# Gripping a patch of grease and charge

Some protein surfaces offer a binder one obvious handle. This one offers several small ones. Short greasy side chains sit beside lysines and arginines, with a few acids and a run of serines in between. A binder has to cover the grease, answer the charges and satisfy the polar groups, all with the same few loops.

The target is a carboxypeptidase-like regulatory domain-containing protein from Parasphingorhabdus sp., and the sequence used may be only one of its domains. The binder is an antibody Fv, a heavy-chain and a light-chain variable domain. Nobody measured binding here: the structures and the outcomes alike were computed by a structure prediction model.

Target sequence: MNEPDLLIKGQVVGEDGHGIGQALVTVEGSVNFPEIAMITDDAGNFSVRLPLGDCTLQASAPDKRHGSLKICPRSGASFRIIVR

Starting binder: VH: EVKLEESGGGLVQPGGSMKLSCAASGFTITSLPMDWVRQSPEKGLEWVAEIRSKSHNFATNYAESVKGRFTISRDDSRSVVYLQMNNLKPEDTGIYYCTGADLIYWGQGTTLTVSS VL: DIVLTQSPASLAVSLGQRATISCRASESLQELFTNPLNWFQQKAGQPPKFLIYAADELYSGVPARFSGSGSGTDFSLIIHPVEEDDTAVYFCQQTYDSVLTFGGGTKLEIK

Folding the sequences together gives this model.
């Protein structure tokens, strides 16, 4: 029932590098990947538990900017998603 | 149940070659990076080589001590990872572990001895 | 290559007490707001077992008596309370660099 997972941390930023608060982060993974959505804090930070293997992070800012980042979860890595 | 099973180790003379195999079962390796890590009393644990998944173009990376002599490869359809080792040196002696998913999954290891 | 120096090389701890194992990196491992420093346990005759990642995150199924701390160059593995099953060699390992490296190991014995 419980698939192995890793706690992944990241930040949603604009092109200027400024963190984007209240951005929606969603995750697309392989088969049977749970539906996951979370909201960034005021500095644009988020965390999520992801199954091992490739997935794609999607970010939507309150001002309608979007970004995506294809990742392979790695122990201890941080990810930055740029919305445009 | 996740299982990695190495094979192909043994005794070889310096300058010789050996090919290790790693069979994966109980999980799919197609989206995972796979690595070889070796262990010896003198050097402890040493990362040897990495091969990334198809989504990362099967990119490889090697420890400096083996670069040019070792080649990591994978056959995802057979769930197997290989390590071709050429121009072997006594310093290559050790237990070779197949690992997966950024060193989370480990096999039991296969022993390589490089000696005259 | 990033050098990881562990101390002590060995220690003996009474059952129920606290064990602390140190790992020092030759350069900072800080990446954004995480530290890609892992801990492994290896019992005699077995492969290493993944315990802790990102300096302080417990991997699935690892008992809560294991914990990690530290940032930058200085990291610790803490086992409290120590149980007999904890007799093993413990290794730190970094994934900050594309060339992965391990510490030299710390042997823990239970008195």
């Amino acid at each position: 029932m419980n698939e192995p997972d890793l706690l992944i941390k990241g930040q949603v930023v604009g092109e200027d590098g400024h963190g984007i608060g209240q951005a929606l982060v969603t995750v697309e993974g392989s088969v049977n990947f749970p539906e996951i959505a979370m909201i960034t804090d005021d500095a644009g930070n988020f965390s999520v538990r992801l199954p091992l293997g490739d997935c794609t992070l999607q970010a939507s800012a309150p001002d309608k900017r979007h970004g995506s980042l294809k990742i392979c979860p790695r122990s201890g890595a941080s990810f930055r998603i740029i919305v445009r | 149940e996740v299982k990695l099973e190495e094979s192909g180790g043994g005794l070889v003379q310096p300058g010789g070659s050996m090919k290790l195999s790693c069979a994966a079962s109980g999980f799919t390796i197609t989206s995972l990076p796979m690595d070889w890590v070796r262990q010896s009393p003198e050097k402890g644990l040493e990362w040897v080589a990495e091969i990334r998944s198809k989504s990362h173009n099967f990119a490889t990376n090697y420890a400096e001590s083996v670069k040019g002599r070792f080649t990591i490869s994978r056959d995802d359809s057979r769930s197997v990872v290989y390590l071709q080792m050429n121009n072997l040196k006594p310093e290559d002696t050790g237990i070779y572990y197949c690992t997966g998913a950024d060193l989370i999954y480990w096999g039991q290891g296969t022993t390589l001895t490089v000696s005259s | 290559d990033i050098v990881l120096t562990q101390s002590p090389a060995s220690l003996a701890v009474s059952l129920g007490q606290r064990a602390t194992i140190s790992c020092r990196a030759s350069e900072s491992l800080q990446e954004l707001f995480t530290n890609p420093l892992n801990w492994f346990q290896q019992k005699a005759g077995q492969p290493p077992k993944f315990l802790i990642y990102a300096a302080d995150e417990l991997y699935s199924g690892v008992p809560a008596r294991f914990s990690g701390s530290g940032s930058g160059t200085d990291f610790s593995l803490i086992i409290h309370p120590v149980e007999e099953d904890d007799t093993a060699v413990y290794f730190c390992q970094q994934t900050y660099d594309s060339v992965l490296t391990f510490g030299g190991g710390t042997k823990l014995e239970i008195k």

Residues are numbered sequentially along each chain. In the starting model, heavy-chain Asp102 paired with the target's Arg74, and light-chain Tyr53 lay against the target's Leu6 and Leu7. Each mutant below was compared with the baseline, the best design up to that point.

## 1. Heavy-chain tyrosine 105 to leucine

With heavy-chain tyrosine 105 to leucine, in CDR-H3, the binder was predicted to rank far below the baseline, which stayed as it was. Tyr105 had rested on the target's Leu52. For Leu105 the model offered no placement it could trust, so the contacts cannot explain the drop. Losing the aromatic ring may be part of it.

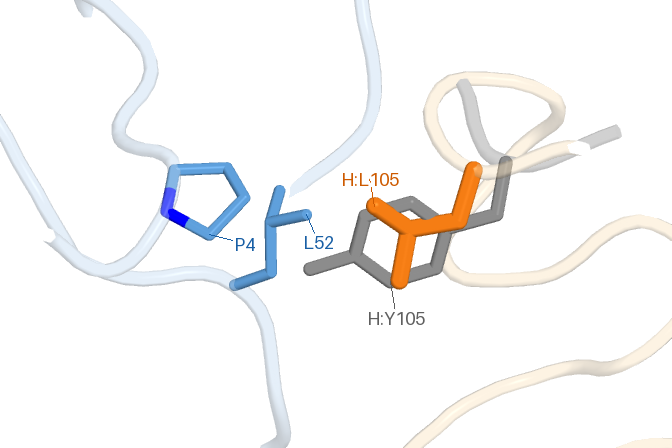
Heavy-chain tyrosine 105 to leucine, with the old side chain in gray, the new one in orange, and the target's Pro4 and Leu52 in blue. Dashes in these pictures mark polar contacts in a single prediction; only those that persist from model to model count as bonds in the text.

## 2. Heavy-chain proline 33 to leucine

If heavy-chain proline 33 in CDR-H1 became leucine, the binder was predicted to bind the target better, and this mutant became the baseline. Pro33 had touched the target's Cys72; Leu33 lay against Arg74 instead. Nearby, heavy-chain Asp35 now formed a salt bridge with Arg74, while heavy-chain Leu32 let go of Leu52. The larger, more flexible leucine probably suited the long arginine side chain.

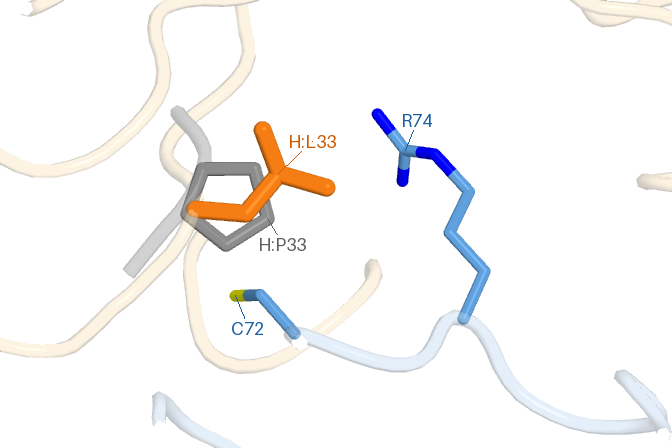
Heavy-chain proline 33 to leucine, beside the target's Cys72 and Arg74.

## 3. Heavy-chain histidine 56 to tyrosine, with light-chain tyrosine 53 to aspartate

This mutant paired heavy-chain histidine 56 to tyrosine, in CDR-H2, with light-chain tyrosine 53 to aspartate, in the framework. The predicted verdict was an impaired binder, and the baseline stood. Tyr56 gained contacts, touching the target's Asp54, Lys70, Ile71 and Cys72. Asp53, however, lost Tyr53's contacts with Leu6 and Leu7. Swapping an aromatic ring for a charge beside two leucines is a plausible cost, though the pair was not separated here.

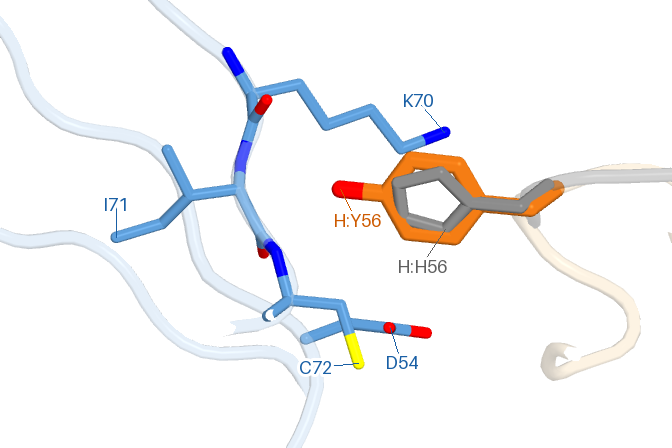
Heavy-chain histidine 56 to tyrosine, near the target's Asp54, Lys70, Ile71 and Cys72.

## 4. Heavy-chain histidine 56 to phenylalanine

On this prediction, heavy-chain histidine 56 to phenylalanine made binding stronger, and the mutant was carried forward. His56 had hydrogen-bonded to the target's Asp54 and touched Lys70 and Cys72. Phe56 gave up that hydrogen bond but lay against Asp54, Lys70, Ile71 and Cys72. The likely benefit is a more hydrophobic ring covering more of the surface, Ile71 included.

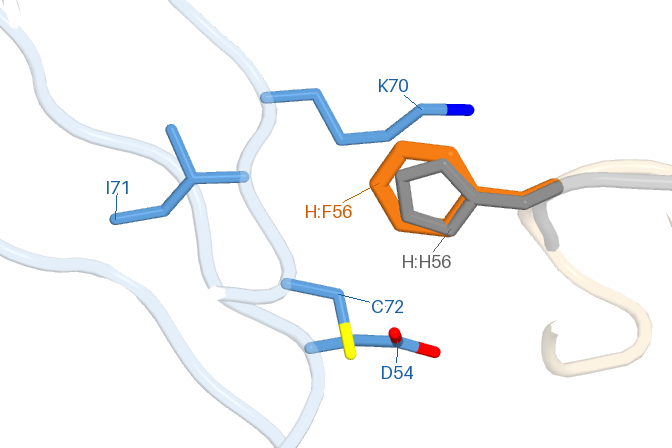
Heavy-chain histidine 56 to phenylalanine, near the target's Asp54, Lys70, Ile71 and Cys72.

## 5. Heavy-chain serine 55 to alanine

Under heavy-chain serine 55 to alanine, in CDR-H2, predicted affinity held steady, and the baseline was kept. Ser55's side chain had hydrogen-bonded to the target's Asp54, and alanine cannot. The residue's backbone hydrogen bond to Lys70 survived. Heavy-chain Ser53 also hydrogen-bonds to Asp54 in this interface, which may be why one lost partner mattered little.

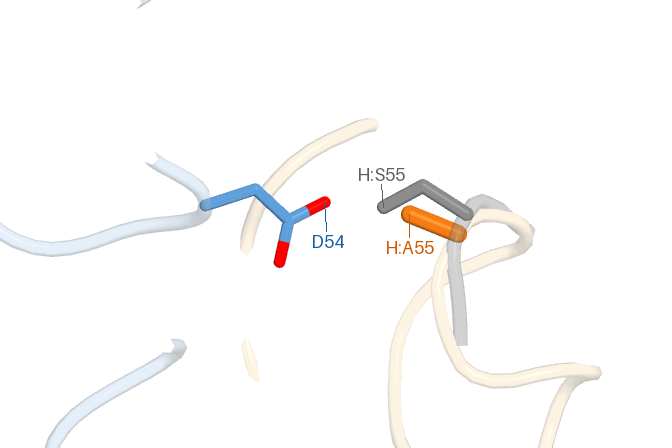
Heavy-chain serine 55 to alanine, beside the target's Asp54.

## 6. Heavy-chain alanine 101 to arginine, with light-chain phenylalanine 33 to leucine

This mutant combined heavy-chain alanine 101 to arginine, in CDR-H3, with light-chain phenylalanine 33 to leucine, in CDR-L1. It was predicted to be an improved binder and became the baseline. Ala101 had touched the target's Pro4; Arg101 reached Glu3, where opposite charges should attract. Light-chain Phe33 had met Gln11 and Asn45, while Leu33 met Lys9, Gly10 and Asn45. This trial alone cannot divide the credit.

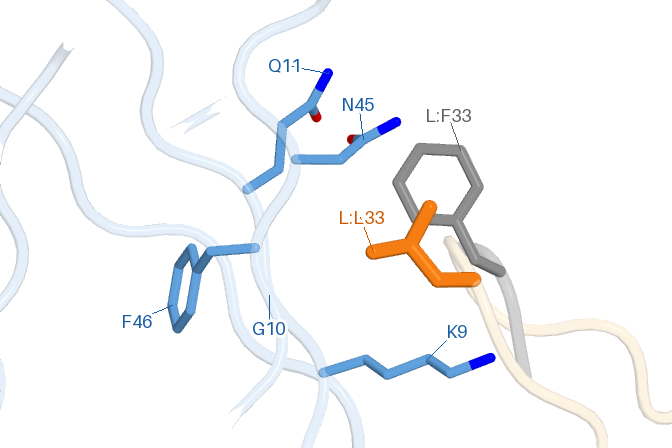
Light-chain phenylalanine 33 to leucine, with the target's Lys9, Gly10, Gln11, Asn45 and Phe46.

## 7. Light-chain glutamate 31 to histidine

With light-chain glutamate 31 to histidine, in CDR-L1, the binder was predicted to rank alongside the baseline, which was retained. Glu31 met the target's Ser78 through a backbone hydrogen bond. His31 kept that bond and added one from its side chain. The main link never depended on the side chain, which fits the flat result.

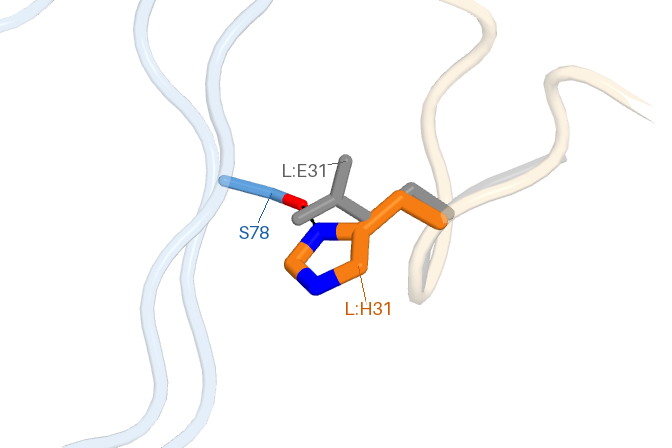
Light-chain glutamate 31 to histidine, beside the target's Ser78.

## 8. Light-chain glutamate 31 to histidine, with light-chain leucine 33 to phenylalanine

If light-chain glutamate 31 became histidine and light-chain leucine 33 became phenylalanine together, the binder was predicted to bind equally well, so nothing changed in the baseline. His31 again held Ser78 through backbone and side chain. Phe33 traded Leu33's contacts with Lys9 and Asn45 for Gln11 and Ser78, keeping Gly10. Both side chains are hydrophobic, and either seems able to cover this edge.

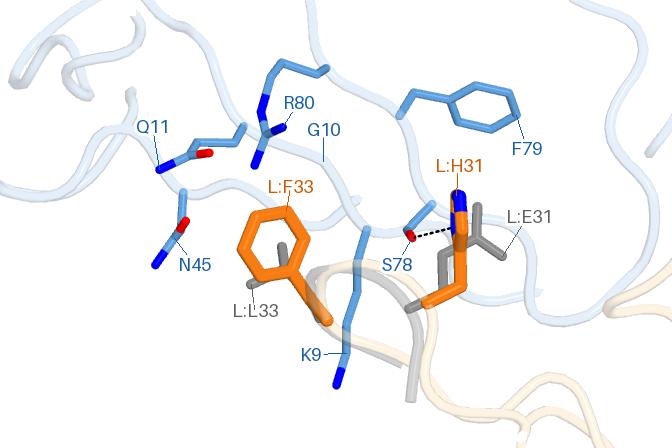
Light-chain glutamate 31 to histidine and leucine 33 to phenylalanine, with the target's Lys9, Gly10, Gln11, Asn45, Ser78, Phe79 and Arg80.

## 9. Light-chain leucine 33 to phenylalanine

The entry for light-chain leucine 33 to phenylalanine, now alone, read as an equivalent binder by prediction, and the baseline remained. Phe33 touched only Asn45, losing Lys9 and Gly10. The result also sheds light on trial 6: with phenylalanine restored and Arg101 kept, the predicted gain was essentially intact, so the arginine probably supplied most of it.

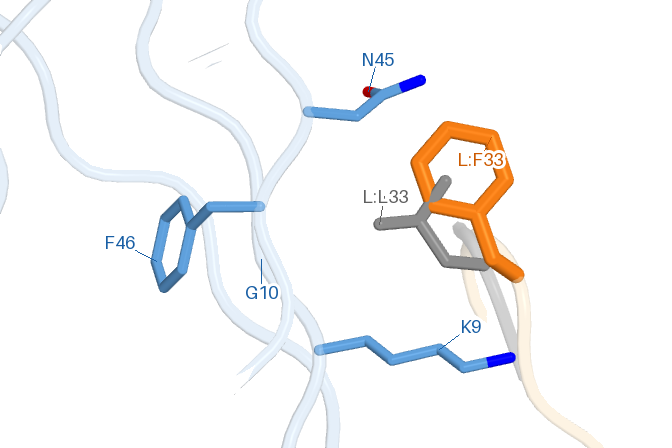
Light-chain leucine 33 to phenylalanine, with the target's Lys9, Gly10, Asn45 and Phe46.

## 10. Heavy-chain arginine 101 to tyrosine, with light-chain tyrosine 53 to isoleucine

On this prediction, heavy-chain arginine 101 to tyrosine plus light-chain tyrosine 53 to isoleucine made binding weaker, and the baseline was not replaced. Tyr101 left Glu3 for the target's Pro4 and Leu52. Ile53 kept Leu6 and Ser75 but lost Leu7, including a side-chain hydrogen bond to its backbone that isoleucine cannot make. Either substitution could be responsible.

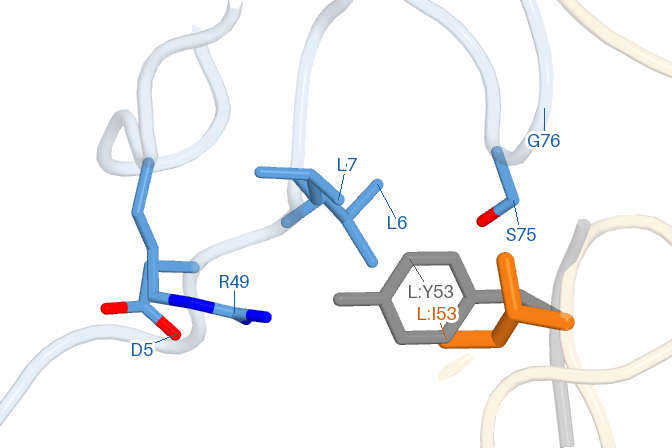
Light-chain tyrosine 53 to isoleucine, with the target's Asp5, Leu6, Leu7, Arg49, Ser75 and Gly76.

## 11. Light-chain threonine 95 to asparagine

Under light-chain threonine 95 to asparagine, in CDR-L3, predicted affinity held steady, and the baseline stayed. Thr95 touched the target's Arg74 and hydrogen-bonded to the backbone of Ser75. Asn95 did both and added a bond to the Ser75 side chain. One polar group replaced another, and the extra bond brought no visible benefit.

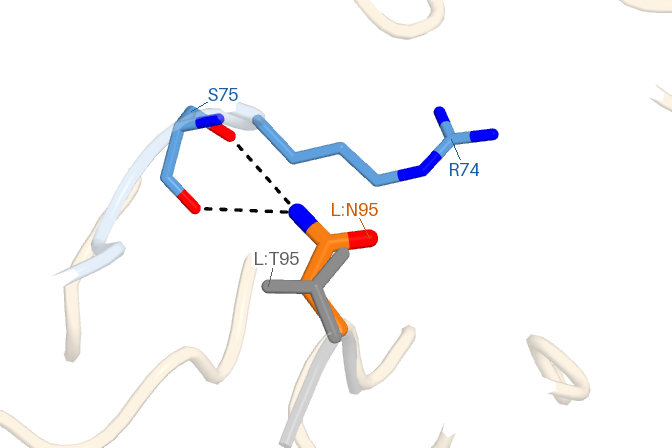
Light-chain threonine 95 to asparagine, beside the target's Arg74 and Ser75.

## 12. Heavy-chain isoleucine 104 to valine, with light-chain glutamate 31 to valine

With heavy-chain isoleucine 104 to valine, in CDR-H3, and light-chain glutamate 31 to valine, the binder was predicted to rank below the baseline, which was kept. Ile104 had lain against the target's Leu6; Val104 made no lasting contact. Val31 preserved the backbone hydrogen bond to Ser78. The shorter side chain at 104 is the likelier culprit, but the two were never tested apart.

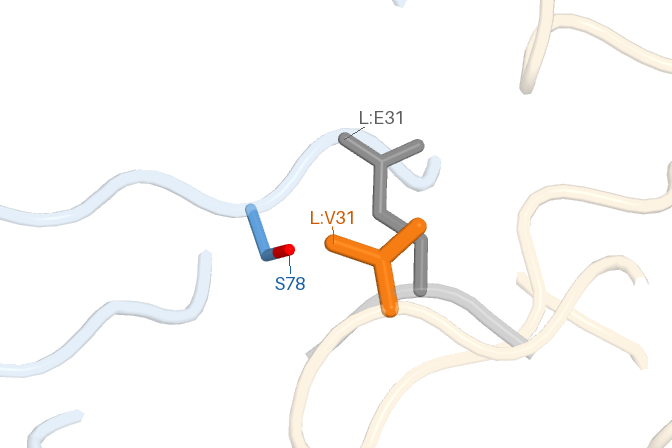
Light-chain glutamate 31 to valine, beside the target's Ser78.

## 13. Light-chain leucine 33 to phenylalanine, with light-chain threonine 95 to asparagine

If light-chain leucine 33 became phenylalanine and light-chain threonine 95 became asparagine, the binder was predicted to bind equally well, and the baseline held. Phe33 met the target's Gln11 and Asn45. Asn95 kept Thr95's contacts and again bonded to the Ser75 side chain. Each substitution preserved the general character of its position, hydrophobic or polar.

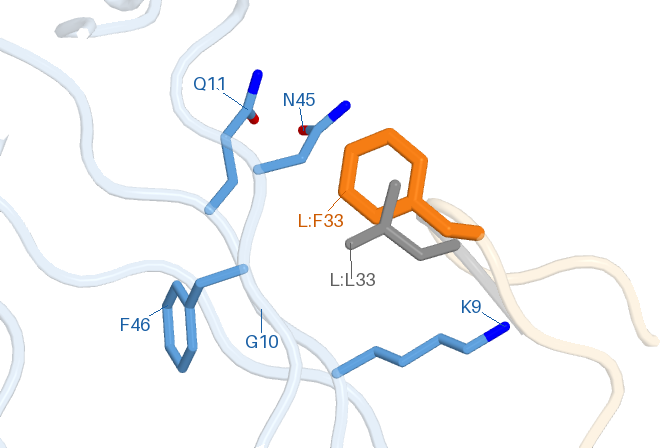
Light-chain leucine 33 to phenylalanine, with the target's Lys9, Gly10, Gln11, Asn45 and Phe46.

## 14. Heavy-chain aspartate 102 to glutamine

The entry for heavy-chain aspartate 102 to glutamine, in CDR-H3, carried a predicted verdict of a severely impaired binder, leaving the baseline in place. Asp102 had formed a salt bridge with the target's Arg74 and hydrogen bonds to Ser75. Gln102 still hydrogen-bonded to Arg74 but lost Ser75. Glutamine is neutral, so the missing charge pairing probably explains much of the fall.

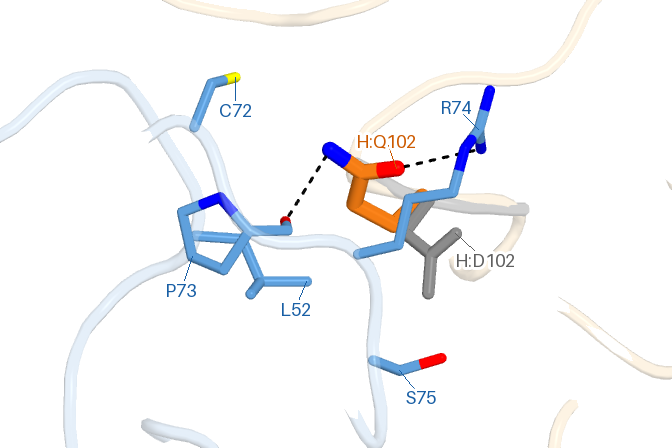
Heavy-chain aspartate 102 to glutamine, with the target's Leu52, Cys72, Pro73, Arg74 and Ser75.

## 15. Heavy-chain arginine 52 to lysine

On this prediction, heavy-chain arginine 52 to lysine, in CDR-H2, made binding no different, and the baseline was unchanged. Arg52's side chain had hydrogen-bonded to the backbone of the target's Cys72, whereas Lys52 found no steady partner. Heavy-chain Leu33 picked up a contact with Cys72, which may have compensated.

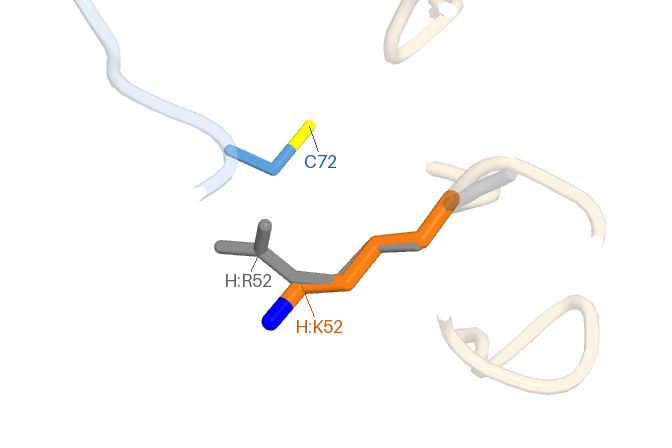
Heavy-chain arginine 52 to lysine, beside the target's Cys72.

## 16. Heavy-chain glycine 26 to alanine

Under heavy-chain glycine 26 to alanine, in CDR-H1, predicted affinity held steady, and the baseline carried on. Gly26 had only grazed the target's Met1, and Ala26 made no lasting contact at all. With so little at stake here, a flat result is unsurprising.

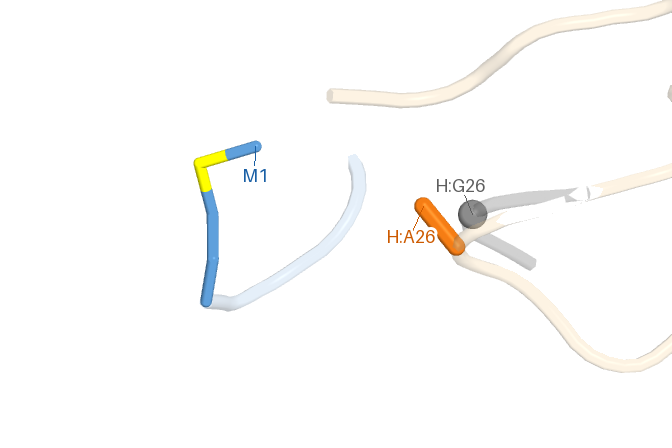
Heavy-chain glycine 26 to alanine, beside the target's Met1.

## 17. Light-chain glutamate 31 to histidine, with light-chain threonine 95 to asparagine

With light-chain glutamate 31 to histidine and light-chain threonine 95 to asparagine, the binder was predicted to rank alongside the baseline, which was not replaced. His31 kept the backbone hydrogen bond to the target's Ser78, and Asn95 kept Arg74 and both bonds to Ser75. The essentials at both positions survived, as they had in the single mutants.

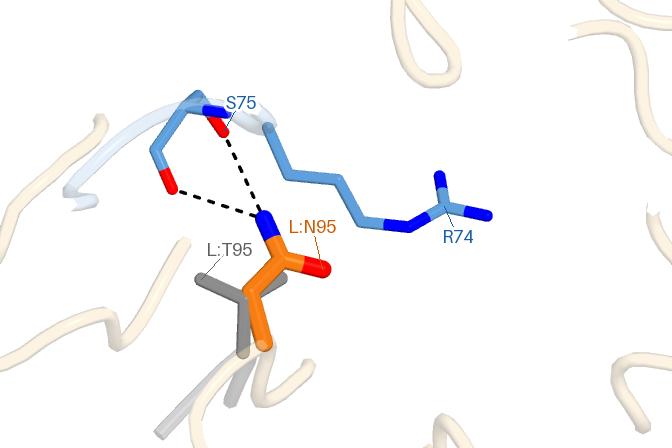
Light-chain threonine 95 to asparagine, beside the target's Arg74 and Ser75.

## The final design

The best design was the mutant from trial 6, carrying heavy-chain Leu33, Phe56 and Arg101 and light-chain Leu33. It was predicted to bind far better than the starting binder, though the model was only moderately confident of the interface.

Final binder: VH: EVKLEESGGGLVQPGGSMKLSCAASGFTITSLLMDWVRQSPEKGLEWVAEIRSKSFNFATNYAESVKGRFTISRDDSRSVVYLQMNNLKPEDTGIYYCTGRDLIYWGQGTTLTVSS VL: DIVLTQSPASLAVSLGQRATISCRASESLQELLTNPLNWFQQKAGQPPKFLIYAADELYSGVPARFSGSGSGTDFSLIIHPVEEDDTAVYFCQQTYDSVLTFGGGTKLEIK

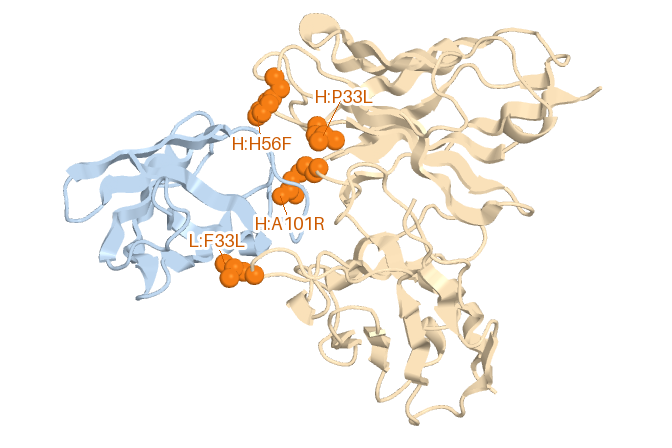
The whole final complex, with the target in pale blue, the binder in pale orange, and the side chains that differ from the start as orange spheres.

## What this target wants from a binder

The predictions favor a negative charge facing the target's Arg74. Heavy-chain Asp102 supplies it, and a neutral glutamine there was computed to be very costly. Heavy-chain Tyr105 should also stay, since leucine did badly, for reasons the contacts leave open.

Around these anchors, the predictions favor hydrophobic reach: leucine over proline at heavy-chain 33, and phenylalanine over histidine at 56. Tyrosine at 56 was only tried alongside a second substitution, so it remains unjudged. At heavy-chain 101, arginine near Glu3 looks better than alanine.

Two positions call for caution. Light-chain Tyr53, against Leu6 and Leu7, was replaced twice with predicted losses, and heavy-chain Ile104, against Leu6, once. Each time another substitution came along, so keeping them is prudent rather than proven.

Elsewhere there is room. Light-chain 33 accepts leucine or phenylalanine, 95 accepts threonine or asparagine, and 31 accepts histidine for glutamate. Heavy-chain 26, 52 and 55 tolerated the single changes tried. What to avoid is giving up the charge at Arg74 or the hydrophobic cover over the leucines, and assuming that one more hydrogen bond must help: at light-chain 31 and 95, it made no predicted difference.